Interviewer: The target is a putative Se/S carrier protein-like domain-containing protein from Eubacteriales, possibly just one domain of it, and the binder is an antibody Fv.

The target reads: MDKYYILTFQNTLGAINGESTLKERKMKIEIMPTPTSITKSCGISIKVKNEDIDEIKKLASENKINIKNVYFKDDYGYKICEF

The starting Fv reads: VH: QVQLQESGPGLVKPSETLSLTCTVSGFSLSNHDAHWVRQAPGKGLEWLGVINSEGDPGYNTPFTSRLTISVDTSKNQFSLKLSSVTAADTAVYYCARLLDYDGEHWGQGTLVTVSS VL: EIVLTQSPDFQSVTPKEKVTITCRASQSVRSNLHWYQQKPDQSPKLLIKHASTLQSGIPSRFSGSGSGTDFTLTINSLEAEDAATYYCQQTGSQTVTFGQGTKLEIK

Co-folded model of the target and the binder:
Amino acid sequence: MDKYYILTFQNTLGAINGESTLKERKMKIEIMPTPTSITKSCGISIKVKNEDIDEIKKLASENKINIKNVYFKDDYGYKICEF
Amino acid sequence: QVQLQESGPGLVKPSETLSLTCTVSGFSLSNHDAHWVRQAPGKGLEWLGVINSEGDPGYNTPFTSRLTISVDTSKNQFSLKLSSVTAADTAVYYCARLLDYDGEHWGQGTLVTVSS
Amino acid sequence: EIVLTQSPDFQSVTPKEKVTITCRASQSVRSNLHWYQQKPDQSPKLLIKHASTLQSGIPSRFSGSGSGTDFTLTINSLEAEDAATYYCQQTGSQTVTFGQGTKLEIK
């Protein structure tokens, strides 16, 4: 099962802040290069678990993490998510 | 093997524009952000700014009116222009890939002296 | 602007002793505080990321702690090669700032 979410950021500062924020909430995350099919974003992305996405959405709405976009990966590629 | 190399004039006259280029090898600027940091002789480190692969910069507040950072991913280079320099801008200038998923790397630094 | 104040500015230390350097932020940076080492005529080197995460290749005698506004870098059993200037760095805002530095010398 290779379905997951990734978070993209404007630049390194957003990504580093996001990493810290999610780790403070004890989320299991993976820092990875932004997939080449996703353009106009920082080269650093954070892969997150499906069960954490609702809490991450809340954090973003509270301005505690400065996410540029959220993408969902399925068998067909990366799809931008409404957030 | 990751390398960043600063290049440019070592001497700049007051009121002119300081211009530096960083040439990158061992990774692609299309996949990574790049930063400029400087250090005046005998002083601490001062972050200047960052640029992403799309050419969107972020600048340290005191420099927003004088600093331009740009990137050319096809040449794997990024640059710094600092206008209206004074003696206070004399420093070693570093280009760097900071706090990255693939490690942190700094250039060797290049001294730029602002003097008439 | 977030100001980072390190203490002490300078310390002369006997090998094998424990060294503690503090960094105080003017406002909370949560865990977005990092530690660097810089030897004369060299580029800075990242030691610790996010307050306490020791970087690959850094000796285990280095450790970091703290969150919010008060942070500590500790060197247990100082070695001669640890003579350097140490900087804290914050990334908890839209800009990066560094502390003023702490110079360690060997007695």

Where do they meet?

Designer: Along a target helix carrying Thr12, Leu13 and Ile16, and at nearby loops carrying Gln10, Asn11 and Lys40. All structures and binding outcomes here come from computation, not measurement. Numbering is sequential along each chain; binder residues are marked VH or VL, and unmarked ones are the target's. Each candidate is built on and compared with the template, the best design so far.

Interviewer: Which direction does binding move with VH L99V?

Designer: Downward, in the prediction. VH Leu99, in CDR-H3, rests against Ile16, and with valine no reliable pose emerges. The shorter, beta-branched side chain may not reach the helix.

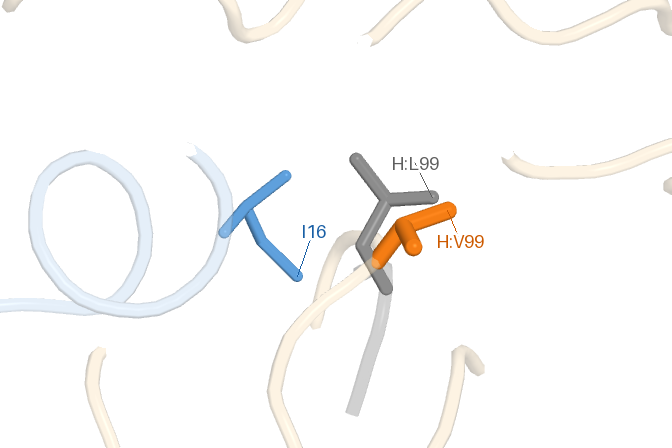
VH L99V overlaid on the template's pose near Ile16, with the old side chain gray, the new one orange and the target blue. Each close-up shows one of several predicted models, with close polar atoms joined by dashes; the description keeps to bonds found in a majority of the models.

Interviewer: Do VH S53R, VH L99D and VL K49E together do anything to binding?

Designer: Yes, they are predicted to weaken it, leaving the pose uncertain. VH Ser53 only grazes Ser41, and framework VL Lys49 has no stable contact. Putting a charge beside hydrophobic Ile16 is a plausible cost, though the aspartate isn't tried alone.

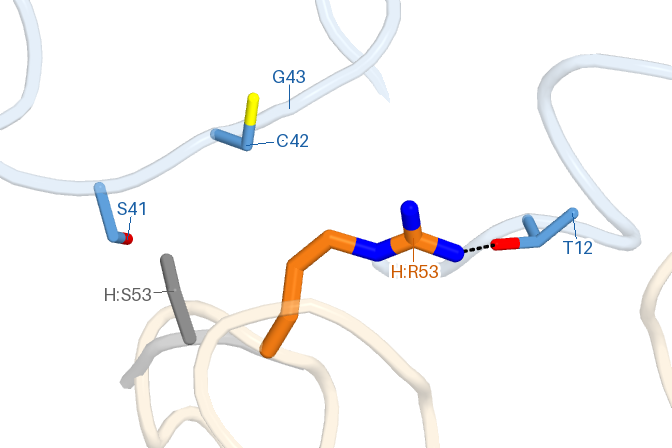
VH S53R with target Thr12, Ser41, Cys42 and Gly43.

Interviewer: Is VH D56Y likely to strengthen binding?

Designer: No, it is predicted to be about neutral. VH Asp56, in CDR-H2, hydrogen-bonds to Gln10, which tyrosine merely brushes. That bond seems dispensable, but the template stays as it is.

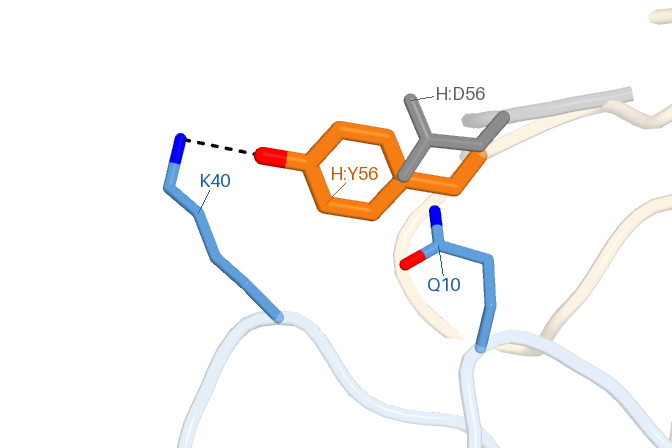
VH D56Y with target Gln10 and Lys40.

Interviewer: Sort VH N31E, VH N52T and VL S93I, as one candidate: stronger, weaker or no change.

Designer: A weaker predicted binder, with no dependable pose. VH Asn52 hydrogen-bonds to the Gln10 backbone, while VH Asn31 and VL Ser93 hardly meet the target. Threonine may be too short to keep that bond, but any of the three could contribute.

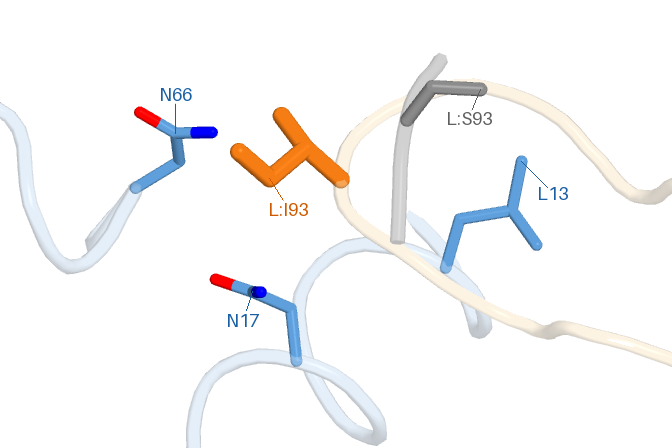
VL S93I overlaid on the template's pose near target Leu13, Asn17 and Asn66.

Interviewer: Which way does binding go with VH L99K, D100F and Y101N?

Designer: Down, as modelled, and the pose is unresolved. In the template's CDR-H3, VH Leu99 meets Ile16, VH Asp100 skims Ile44, and VH Tyr101 lies against Pro33 and Ile44. Lysine and asparagine probably suit those nonpolar partners poorly, though the effects can't be separated.

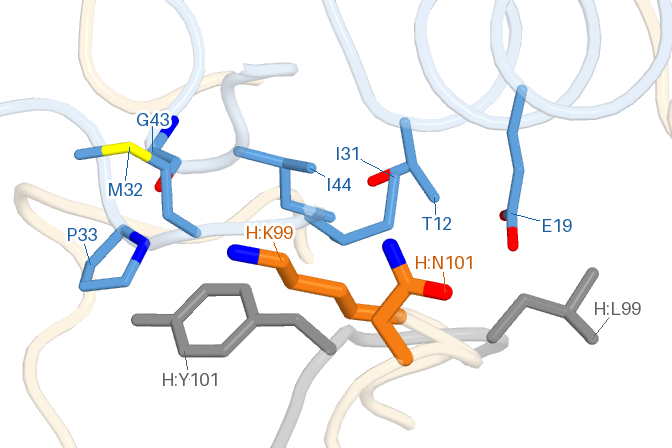
VH Y101N and L99K overlaid on the template's pose near target Thr12, Glu19, Pro33 and Ile44.

Interviewer: Does VH D33E do anything at all?

Designer: Yes, it strengthens predicted binding and enters the template. This CDR-H1 residue still nestles against Asn11 and Thr12, hydrogen-bonding to Thr12's side chain and backbone, but the pose shifts. VH Glu54 gains a hydrogen bond to Thr39, VH Leu99 moves from Ile16 to Leu13, VH Asp56 trades its Gln10 bond for packing, and VH Tyr101 leaves Pro33. The extra methylene may let the Fv settle better around the same anchor.

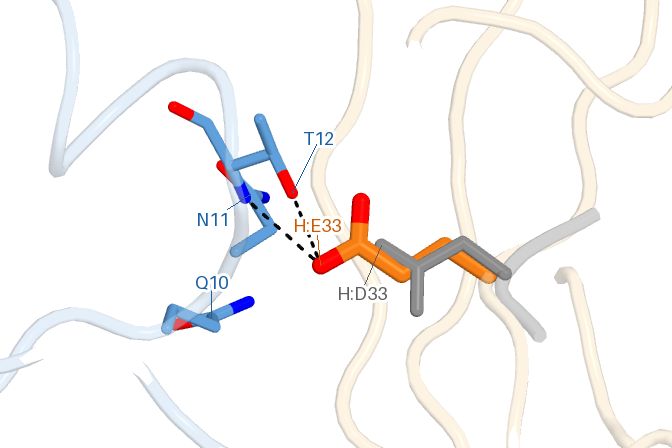
VH D33E, with the old binder overlaid on the new pose, near target Gln10, Asn11 and Thr12.

Interviewer: Is VH V50H likely to help?

Designer: No, it is expected to weaken binding greatly, and no trustworthy pose remains. VH Val50, in CDR-H2, only just reaches Asn11. A larger, polar ring may crowd that spot, so light contact needn't mean spare room.

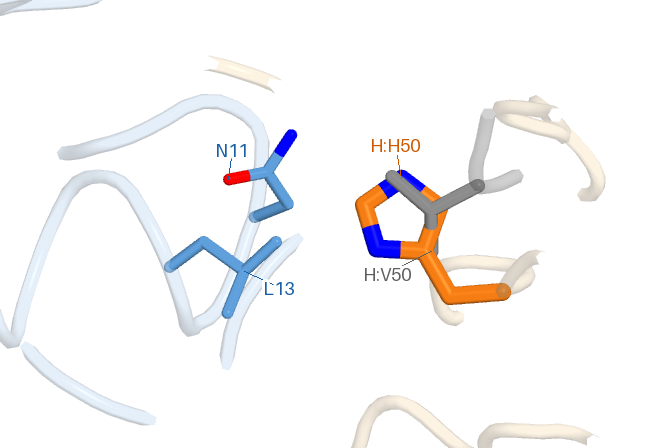
VH V50H with target Asn11 and Leu13.

Interviewer: Which bin takes VH E33R, VH S53L and VL T91S: stronger, weaker or unchanged?

Designer: Far weaker by prediction, without a settled pose. Arginine replaces the carboxylate that bonds to Thr12 with a bulky positive group, the likeliest problem. But VL Thr91 also gives up a methyl near Leu13, and leucine adds bulk near Ser41, so the cause isn't isolated.

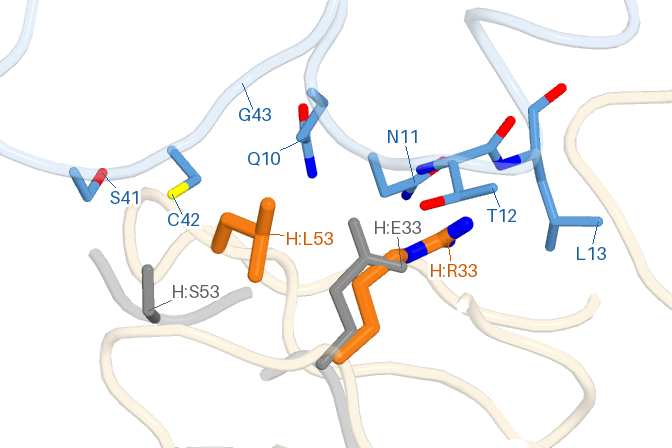
VH E33R and S53L overlaid on the template's pose near target Asn11, Thr12 and Ser41.

Interviewer: Where does binding move with VH S30G, VL R30S and VL T95I?

Designer: Nowhere much; the prediction stays flat and the template stands. VL Arg30 leans on Ser20, while VH Ser30 and VL Thr95 graze Ser41 and Leu13 respectively. None of their replacements holds a contact, though VH Glu54 picks up packing against Ser41. The lost contacts may be minor or offset.

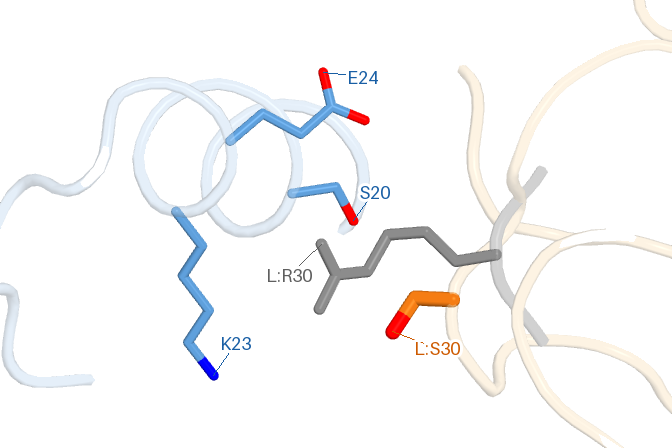
VL R30S with target Ser20, Lys23 and Glu24.

Interviewer: Does VH P57Y affect binding?

Designer: Yes, computed binding weakens sharply, with no convincing pose. VH Pro57 hydrogen-bonds to Gln10 through its backbone. Tyrosine could make the same bond in principle, so proline's rigidity may be what holds CDR-H2 in shape for it.

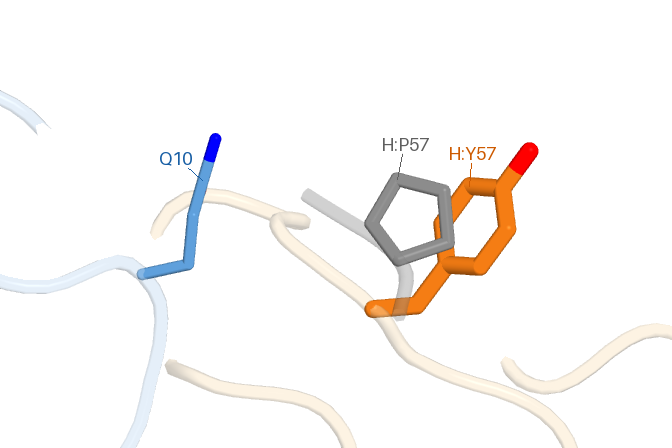
VH P57Y with target Gln10.

Interviewer: Are VH E33L, V50I and D56E likely to strengthen binding?

Designer: No, predicted binding is much weaker and the pose is in doubt. Leucine cannot make the side-chain hydrogen bonds of VH Glu33, and isoleucine may crowd Asn11. VH Asp56 here touches Gln10 and forms a salt bridge with Lys68, and glutamate keeps its charge. Losing the Thr12 bonds seems the best explanation, but it is unproven.

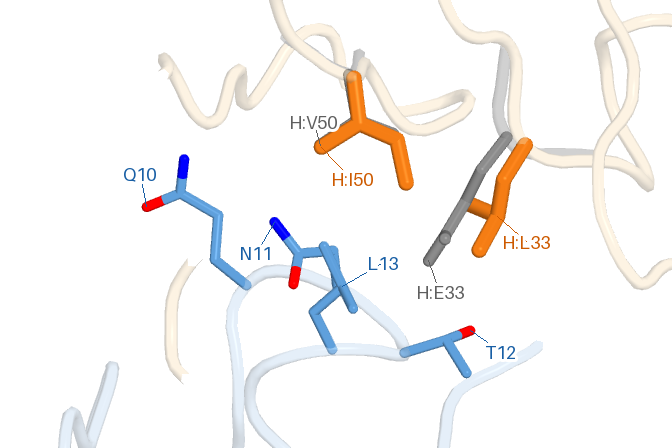
VH E33L and V50I overlaid on the template's pose near target Gln10 through Leu13.

Interviewer: How does VH G58D sort: stronger, weaker or no change?

Designer: A stronger predicted binder, and the new template. Glycine scarcely contacts Gln10, whereas aspartate reaches from CDR-H2 to hydrogen-bond with both Gln10 and Asn11. Their amides are natural donors for a carboxylate, which probably outweighs VH Glu33 losing its packing against Thr12.

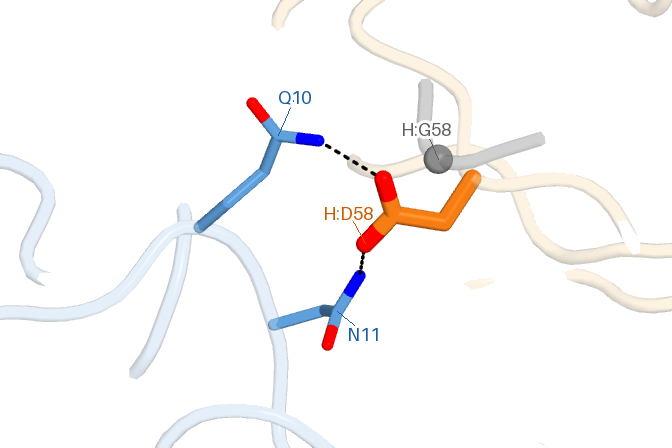
VH G58D with target Gln10 and Asn11.

Interviewer: Which direction does VH Y101R take binding?

Designer: Upward in the model, so it is carried forward. By now the tyrosine only brushes Ile44, and arginine finds no lasting partner. VH Glu33 regains its packing against Thr12, but the arginine's own contacts don't explain the gain.

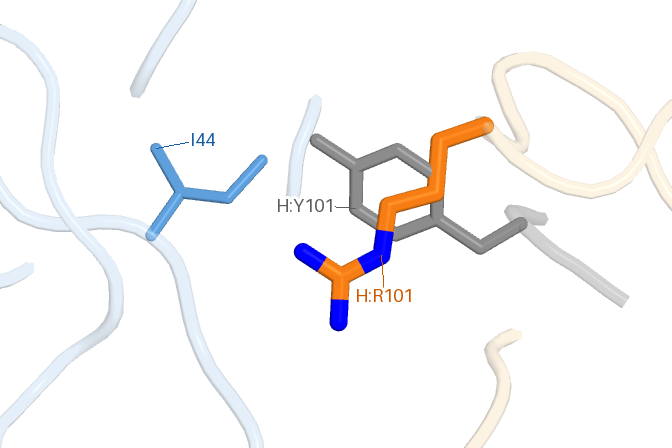
VH Y101R with target Ile44.

Interviewer: Does VH L99M make any difference?

Designer: Not really; predicted binding is about the same, and leucine stays. Leucine now sits against Thr12 and Leu13. Methionine keeps only Leu13, while VL Arg30 gains contact with Lys23. A flexible hydrophobic side chain of similar size seems an adequate substitute.

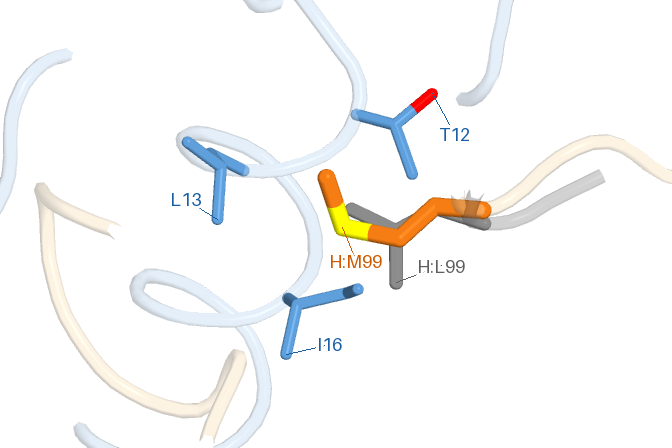
VH L99M with target Thr12, Leu13 and Ile16.

Interviewer: Is VH D56E with VL G92N and VL S93N likely to strengthen binding?

Designer: Yes, that is the prediction, and all three are kept. VH Asp56 in this template only rests on Gln10; the longer glutamate also forms a salt bridge with Lys68. Both CDR-L3 positions lose their faint helix contacts, yet VL Thr91 gains packing against Leu13, and VL Arg30 gains a hydrogen bond to Thr21 and a salt bridge with Glu24. No single substitution can take the credit.

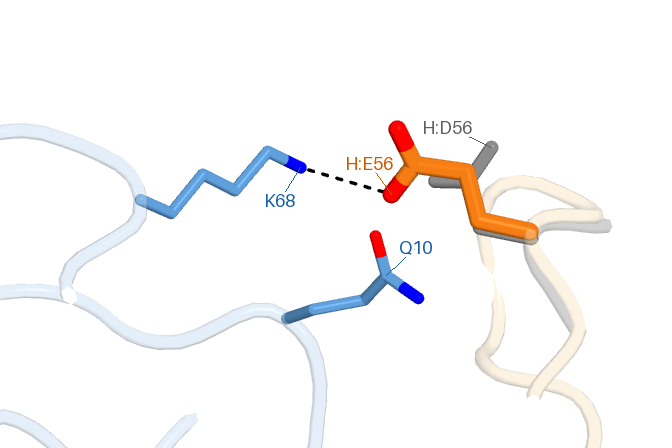
VH D56E with target Gln10 and Lys68.

Interviewer: Which design comes out best overall?

Designer: That one, carrying VH D33E, D56E, G58D and Y101R with VL G92N and S93N. It is predicted to bind far better than the start, with a confidently modelled interface.

Its sequence is: VH: QVQLQESGPGLVKPSETLSLTCTVSGFSLSNHEAHWVRQAPGKGLEWLGVINSEGEPDYNTPFTSRLTISVDTSKNQFSLKLSSVTAADTAVYYCARLLDRDGEHWGQGTLVTVSS VL: EIVLTQSPDFQSVTPKEKVTITCRASQSVRSNLHWYQQKPDQSPKLLIKHASTLQSGIPSRFSGSGSGTDFTLTINSLEAEDAATYYCQQTNNQTVTFGQGTKLEIK

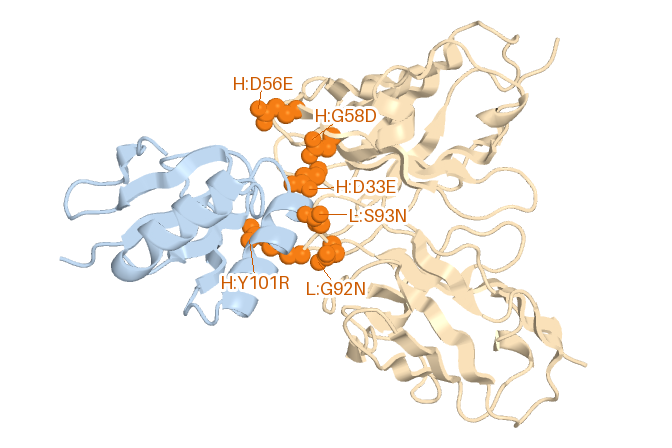
The whole final complex, with the target pale blue, the binder pale orange and side chains that differ from the start as orange spheres.

Interviewer: So what does this target want from a binder?

Designer: The predictions favor hydrogen-bond partners along Gln10, Asn11 and Thr12, especially glutamate at VH 33 and aspartate at VH 58, supported by VH Asn52 and the backbone of VH Pro57. In the best design, the acidic VH Glu54 and VH Glu56 also pair with Lys68.

On the helix, they favor nonpolar cover for Leu13: leucine or methionine at VH 99, alongside VH Trp47, VL Thr91 and VL Val96. VL Arg30 reaches Thr21 and Glu24, though an earlier candidate loses that arginine at no clear cost. At VH 101, arginine is preferred to tyrosine for reasons that remain unclear.

They argue against valine at VH 99, histidine at VH 50 and tyrosine at VH 57. Less certainly, since the evidence comes from combined substitutions, they also disfavor a charge at VH 99 or losing the carboxylate at VH 33.